The target is bacterial UDP-N-acetylmuramoyl-L-alanyl-D-glutamate--2,6-diaminopimelate ligase, an enzyme of cell wall synthesis. The site comprises a strand, neighboring helices and several loops.

Target sequence: MAGQLFTVVVDYAHTEDALVRLLTAAEALKVGRIITVFGCGGDRDRGKRPKMGAAAVRYSDVVILTSDNPRTEDPHAILDQVEGGVIEALQQRPHVQYRKIADRRQAIEEAVREACSTDMVLIAGKGHEDYQIVGTEKLHFDDREVARSAIQRLGIEI

Starting binder, a 64-residue miniprotein: MLFVEIKSKGYEASFRIYNKDGEELLNLSFIALSKEQAERAQKKFLKPEMKYLKKKYGEEFKFV

A model of the two together, with the target as the first chain:
């Protein structure tokens, strides 16, 4: 475990512009791959969904599309709309690895488990929120807690 | 005036930028395998984000 150098970044980037800024800064700083975990909220502007997907593919080496706050929408319908932008962008960048994982905890855990030395894992959209809105309920969910626990399960003390 | 709060504890570092009304404009966390790595990532991300916020809001920064 000594010598692994991946970094997990948690940020509130939930618009195309914010995501592009985060990814551009990460690309300037990376040594290894950029692994991006993100999603879009439900009951919100649907027009940004394909744009977010395309931006993720444009600036990442691995894209893991997941849920943010689905609210009253079907989480899979949201993912399908974002995925439209992903698939389109993959035509220009077919080497980018892509996965769709609706369960946000599972998505973060897989990203951390996949990360190698010098990779950067970016978890975008929720920032320091400590909930996920499903229907009308706020369920406890904190990106930082999930990432920390995933790192600990690798036998890496933090 | 925009306020910059920098924190580092254990293997986690973060920075937070907010305005005088307390509205949080940015809050990034960095979790790494060492304190130095987390702090290095924090430093490298802070400057571009401050440059963006200065362009967007035209305000000066104060580290707190």
């Amino acid at each position: 475990m000594a010598g692994q150098l991946f970094t997990v970044v948690v940020d509130y980037a939930h618009t195309e512009d914010a995501l592009v800024r985060l990814l551009t800064a990460a690309e300037a700083l990376k040594v290894g791959r950029i692994i991006t975990v993100f999603g879009c909220g439900g009951d919100r502007d649907r027009g940004k969904r394909p744009k977010m997907g395309a931006a993720a593919v444009r600036y990442s080496d691995v894209v893991i599309l997941t849920s943010d706050n689905p609210r009253t929408e079907d989480p899979h319908a949201i993912l399908d709309q974002v995925e439209g932008g992903v698939i389109e962008a993959l035509q220009q960048r077919p080497h980018v690895q892509y996965r769709k994982i609706a369960d946000r905890r599972q998505a973060i855990e897989e990203a951390v488990r996949e990360a190698c030395s010098t990779d950067m894992v970016l978890i975008a959209g929720k920032g320091h929120e400590d909930y996920q809105i499903v229907g009308t309920e706020k369920l406890h969910f904190d990106d930082r807690e999930v990432a920390r626990s995933a790192i600990q399960r690798l036998g890496i003390e933090i | 005036m925009l306020f910059v709060e920098i924190k580092s504890k254990g293997y986690e570092a973060s920075f937070r930028i907010y305005n005088k009304d307390g509205e949080e404009l940015l809050n990034l966390s960095f979790i790494a395998l060492s304190k130095e790595q987390a702090e290095r990532a924090q430093k490298k991300f802070l400057k571009p984000e401050m440059k963006y916020l200065k362009k967007k809001y035209g305000e000066e920064f104060k580290f707190v």

Nothing here is measured in a lab: every structure and outcome is a computer prediction. Each variant adds one binder mutation to the parent, meaning the best design so far.

## Variant 1: N27Q

Binder Asn27, on the third strand, hydrogen-bonds to and rests against target His128. What does lengthening it to glutamine do?

Prediction: Little changes. Gln27 keeps those contacts and adds target Gly127 and the His128 backbone, to no clear benefit.

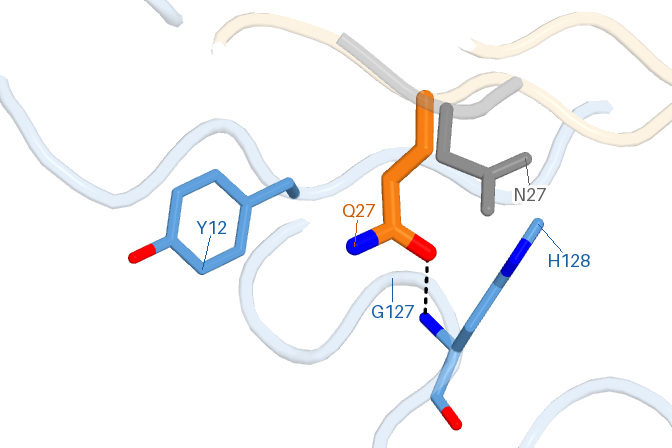
N27Q near target Gly127 and His128, with the old side chain gray, the new one orange and target residues blue. Throughout, dashed lines are the polar contacts of just the one model drawn; the text goes by what most predictions agree on, which may be fewer bonds.

## Variant 2: I31E

Binder Ile31 pairs its backbone with target Val8 and lies against Arg144 and Ile151. How does glutamate fare here?

Prediction: The result is neutral. Glu31 keeps the pairing and forms a salt bridge with target Arg148, which may offset the lost hydrophobic contact.

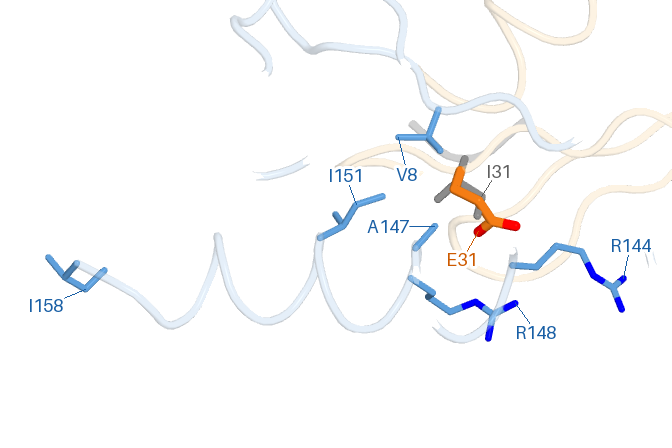
I31E with target Val8, Arg144, Arg148 and Ile151.

## Variant 3: I31Y

What if tyrosine replaces the same isoleucine, beside target Arg144 and Ile151?

Prediction: The modelled interaction gets weaker. Tyr31 touches target Val8 and Ile151 but not Arg144, and binder Ser29 loses its hydrogen bond to target His128. The ring may disturb the strand's fit.

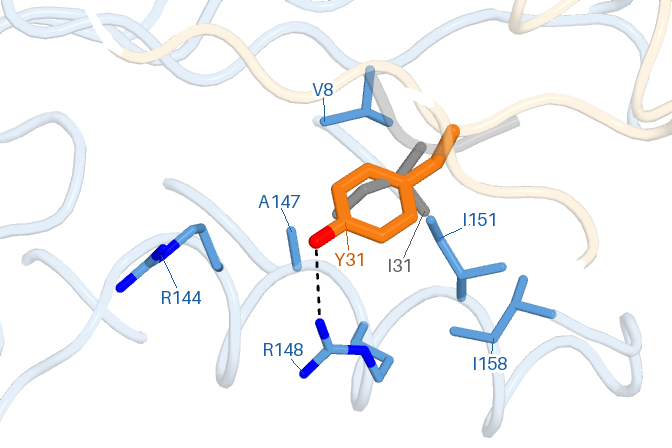
I31Y with target Val8, Arg144 and Ile151.

## Variant 4: S29P

Binder Ser29, mid-strand, pairs its backbone with target Val10 and hydrogen-bonds to His128. What follows from proline?

Prediction: The predicted loss is large, and no reliable binding mode emerges. Proline lacks an amide hydrogen and constrains the backbone, probably breaking the strand pairing.

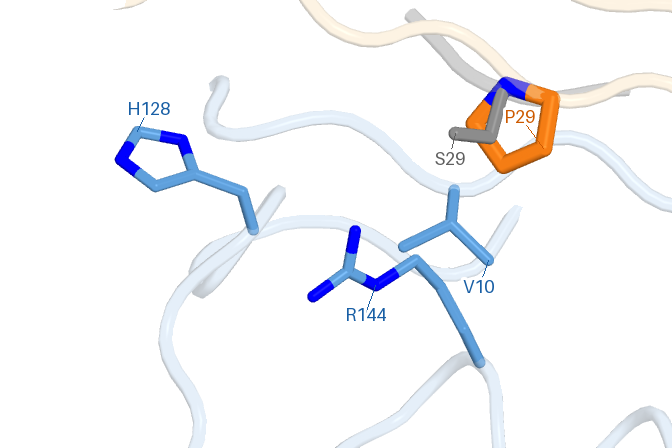
S29P with target Val10, His128 and Arg144.

## Variant 5: L28I

Binder Leu28, on the same strand, leans on target Asp11. Does its isomer isoleucine make a difference?

Prediction: Essentially none. Ile28 touches the same aspartate, and neither hydrocarbon side chain can hydrogen-bond to it.

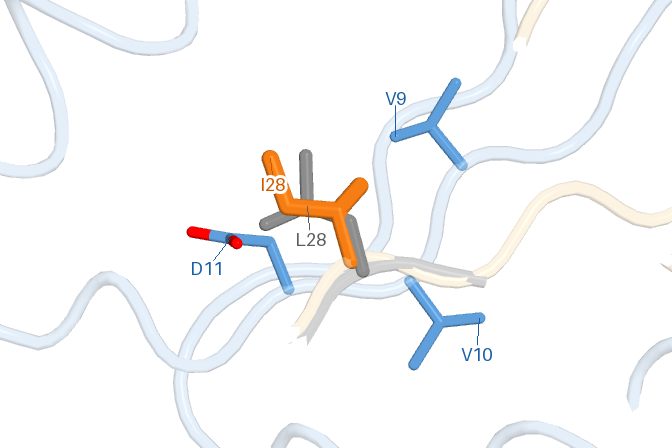
L28I with target Val9, Val10 and Asp11.

## Variant 6: S29D

How does aspartate compare with binder Ser29, the partner of target Val10 and His128?

Prediction: The two are about level. Asp29 preserves both hydrogen bonds and nestles against target His128 and Arg144. Alongside the proline result, this suggests that the backbone matters more than the serine itself.

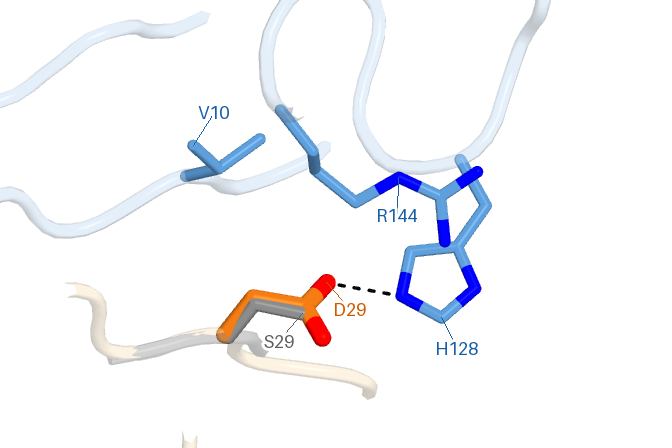
S29D with target Val10, His128 and Arg144.

## Variant 7: Y52D

Binder Tyr52, in the helix, lies against target Arg21. What happens with aspartate instead?

Prediction: The variant matches the parent. Asp52 makes no lasting target contact despite its complementary charge, so the ring's contact seems dispensable in this parent.

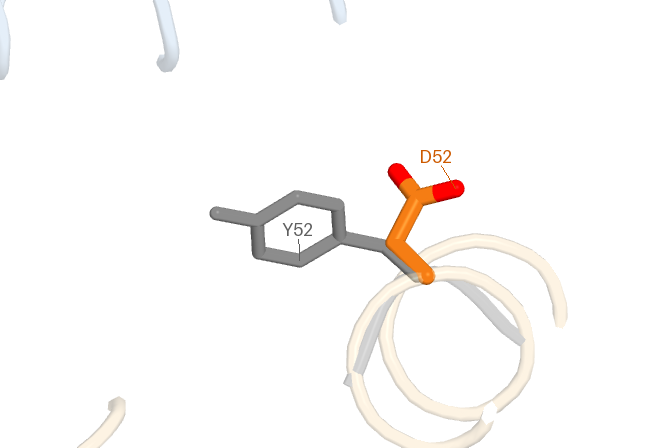
Y52D, with the old binder laid onto the new pose and no target residue near enough to draw.

## Variant 8: I31R

Binder Ile31 contacts target Val8, Arg144 and Ile151. What is the effect of arginine?

Prediction: It is computed to be highly unfavorable, leaving no trustworthy model of the complex. A long, positive side chain would likely be repelled by target Arg144 and Arg148.

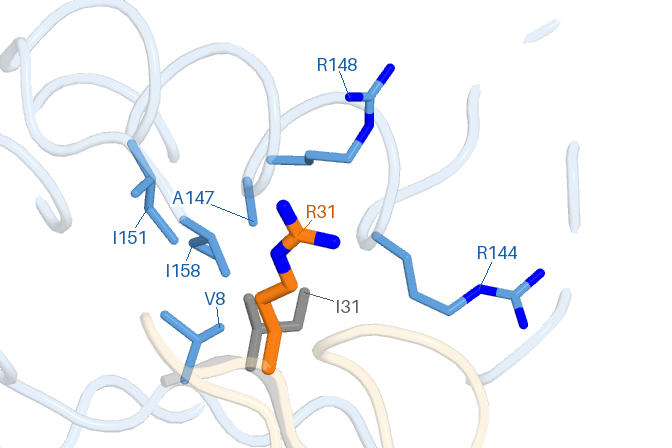
I31R with target Arg144, Arg148 and Ile151.

## Variant 9: N27K

Binder Asn27 hydrogen-bonds to target His128. How does lysine do in its place?

Prediction: There is no real change. Lys27 still touches His128, but loses the hydrogen bond and brings a like charge near target Arg144. This position appears tolerant.

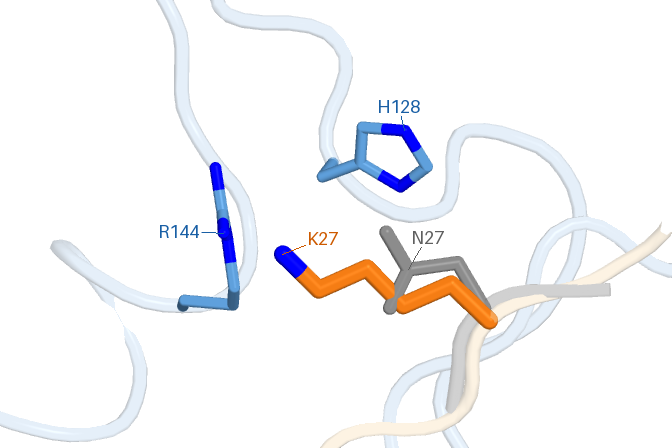
N27K with target His128 and Arg144.

## Variant 10: I31W

What does tryptophan do in the space binder Ile31 occupies against target Arg144 and Ile151?

Prediction: It underperforms in silico. Trp31 keeps those contacts and adds packing on target Val8 and Val10, yet binder Asn27 and Ser29 both lose hydrogen bonds to target His128. As with tyrosine, bulk may displace the strand.

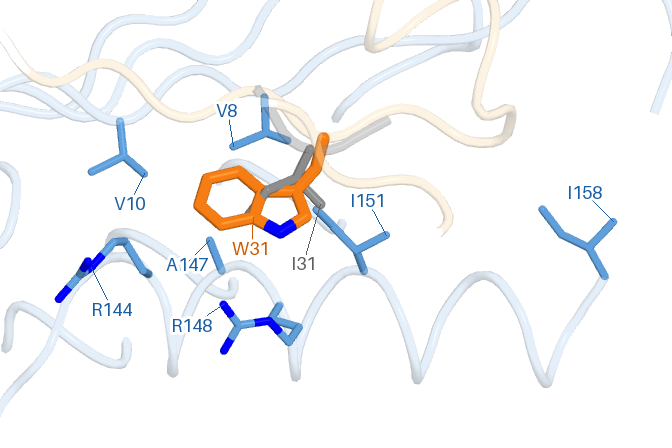
I31W with target Val8, Val10, Arg144 and Ile151.

## Variant 11: F45V

Binder Phe45 extends from the helix into a hydrophobic patch of target Val9, Ala25, Ala26, Leu29 and Met120. How does valine compare?

Prediction: The mutation brings a predicted loss. Val45 reaches only Leu29, probably leaving the patch underfilled.

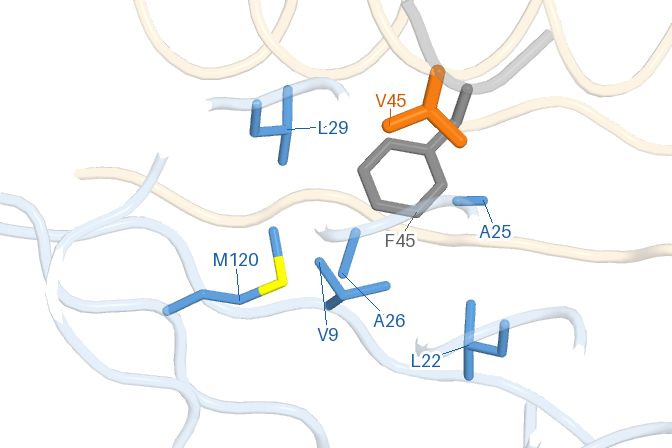
F45V with target Val9, Ala25, Ala26, Leu29 and Met120.

## Variant 12: F45H

And if histidine replaces binder Phe45 in that patch?

Prediction: The variant holds even with the parent. His45 touches just target Leu29 and Met120, but its flat ring may fill enough of the space that valine leaves open.

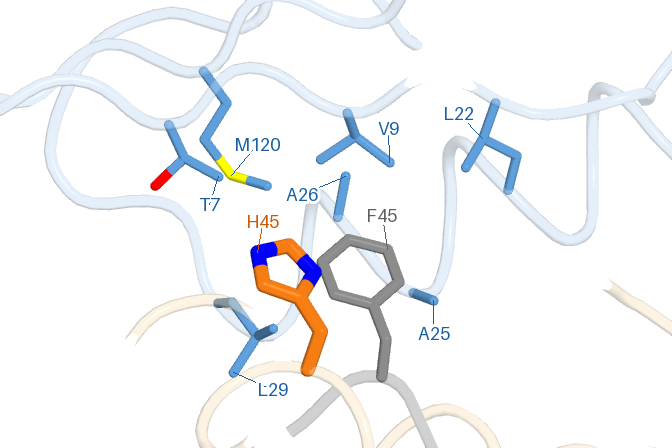
F45H with target Val9, Leu29 and Met120.

## Variant 13: E49Y

Binder Glu49, one helical turn further on, has no consistent target contact. What does tyrosine do here?

Prediction: The modelled interaction gets stronger, and this variant becomes the parent. Tyr49 lies against target Arg21, plausibly because a ring offers arginine a broad surface to rest on. Contacts also shift elsewhere, with binder Ala41 reaching target Thr7.

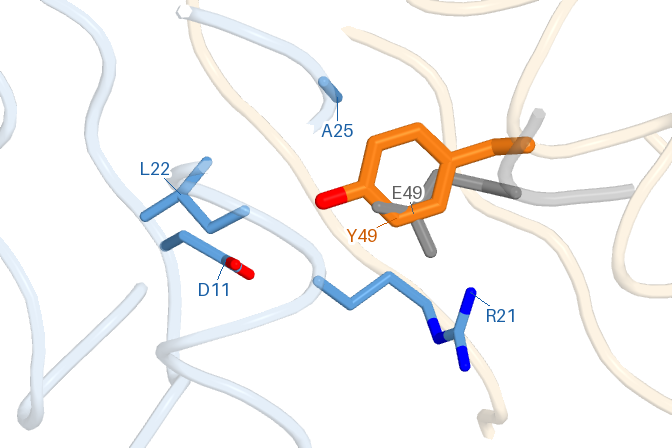
E49Y with target Asp11, Arg21, Leu22 and Ala25.

## Variant 14: F30V

Binder Phe30, on the pairing strand, rests on target Val9. What comes of shrinking it to valine?

Prediction: The variant outperforms in silico and is the new parent. Val30 only grazes target Thr7, Val8 and Val9, but binder Asn27 gains a backbone hydrogen bond to target Tyr12 while losing its bond to His128. A smaller, strand-favoring residue may let the pairing extend.

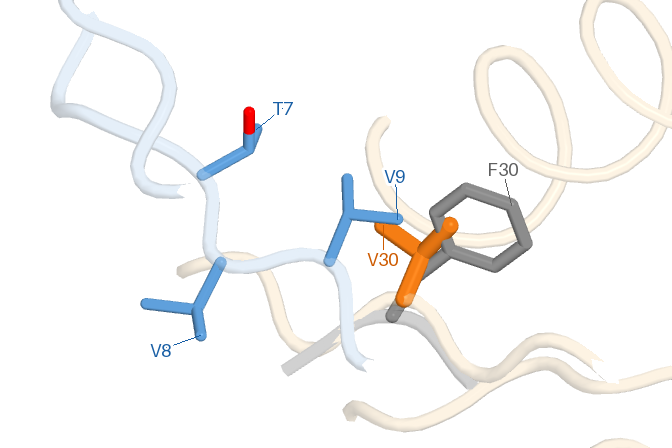
F30V with target Thr7, Val8 and Val9.

## Variant 15: I31V

In this parent, binder Ile31 pairs with target Val8 and touches Arg144. What does trimming it to valine do?

Prediction: The modelled interaction gets much weaker. Val31 keeps both contacts and adds target Arg148, so its own contacts do not explain the drop. Binder Asn27 loses its backbone bond to target Tyr12, hinting at a shifted strand.

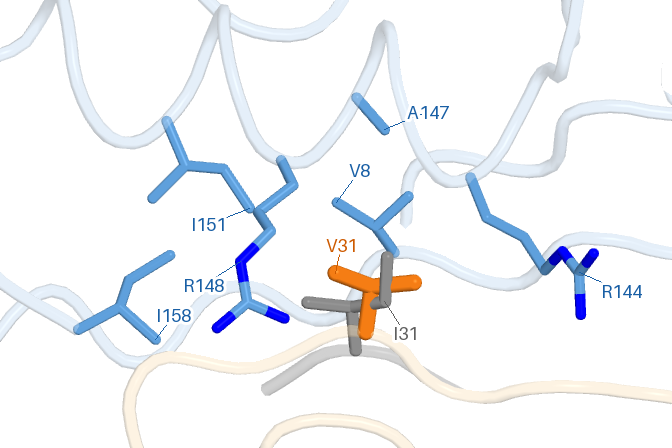
I31V with target Val8, Arg144 and Arg148.

## Variant 16: L28Q

Binder Leu28 now touches target Val9 and Asp11. How does glutamine fare?

Prediction: The result is a predicted gain, and the mutation is carried forward. Gln28 retains both contacts, hydrogen-bonds to Asp11 and uses its backbone to bond to target His128. An amide likely suits the neighboring carboxylate better than leucine or isoleucine does.

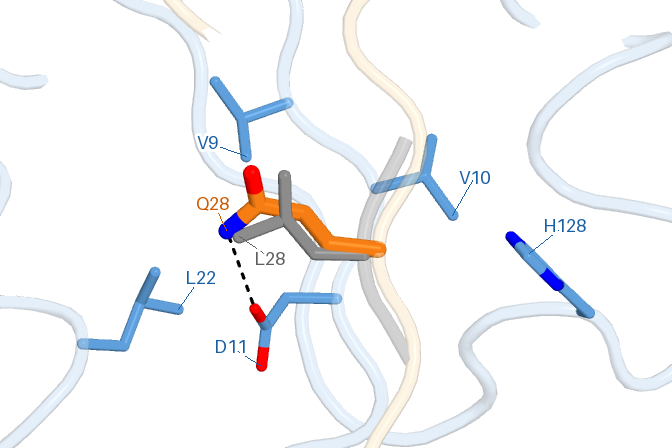
L28Q with target Val9, Asp11 and His128.

## Variant 17: E24L

Binder Glu24, in a loop, just brushes target Tyr12. What is the effect of leucine?

Prediction: It is computed to be unfavorable. Leu24 settles against Tyr12, but binder Gln28 loses its backbone bond to target His128, perhaps outweighing the new contact.

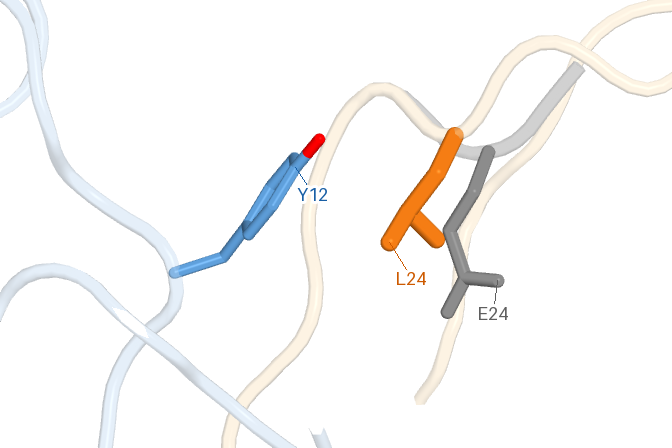
E24L with target Tyr12.

## Variant 18: L26F

Binder Leu26, on the third strand, has only glancing contact with target Tyr12. What happens with phenylalanine?

Prediction: The variant underperforms the parent in silico. Phe26 merely skims target Tyr12 and Arg21, and the contacts offer no clear explanation.

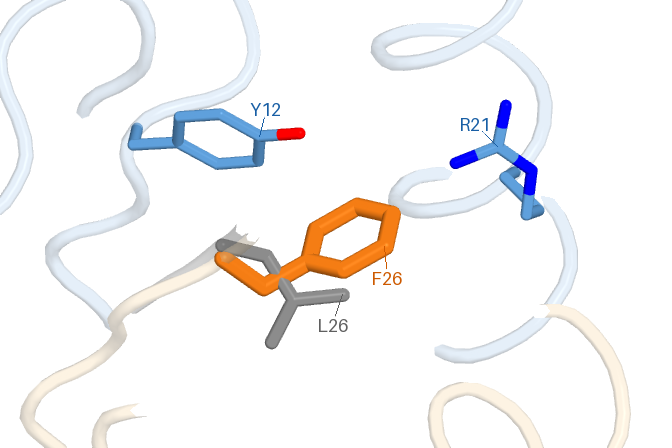
L26F with target Tyr12 and Arg21.

## The resulting design

The best design is variant 16, combining E49Y, F30V and L28Q. It far outperforms the starting binder in silico, with a confidently modelled interface.

Final sequence: MLFVEIKSKGYEASFRIYNKDGEELLNQSVIALSKEQAERAQKKFLKPYMKYLKKKYGEEFKFV

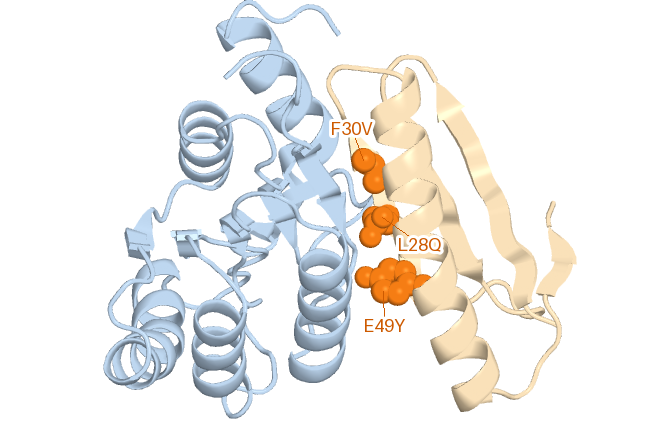
The final complex, with the target pale blue, the binder pale orange and the mutated side chains as orange spheres.

## What the target wants

The predictions favor a binder strand whose positions 27, 29 and 31 pair with the backbone of target Tyr12, Val10 and Val8. Along it, they favor glutamine at 28 to bond with target Asp11, a small valine at 30, and isoleucine at 31, where glutamate is also tolerated in the starting design. Positions 27 and 29 accept several polar side chains near target His128.

On the binder helix, they favor a ring at 45 for the hydrophobic patch around target Leu29 and Met120. Tyrosine suits 49, lying against target Arg21 and, in the final design, hydrogen-bonding to Asp11.

They disfavor proline at binder position 29, arginine, large rings or valine at 31, valine at 45, leucine at 24 and phenylalanine at 26. Extra contacts alone are a poor guide, since several variants add them while losing hydrogen bonds along the strand.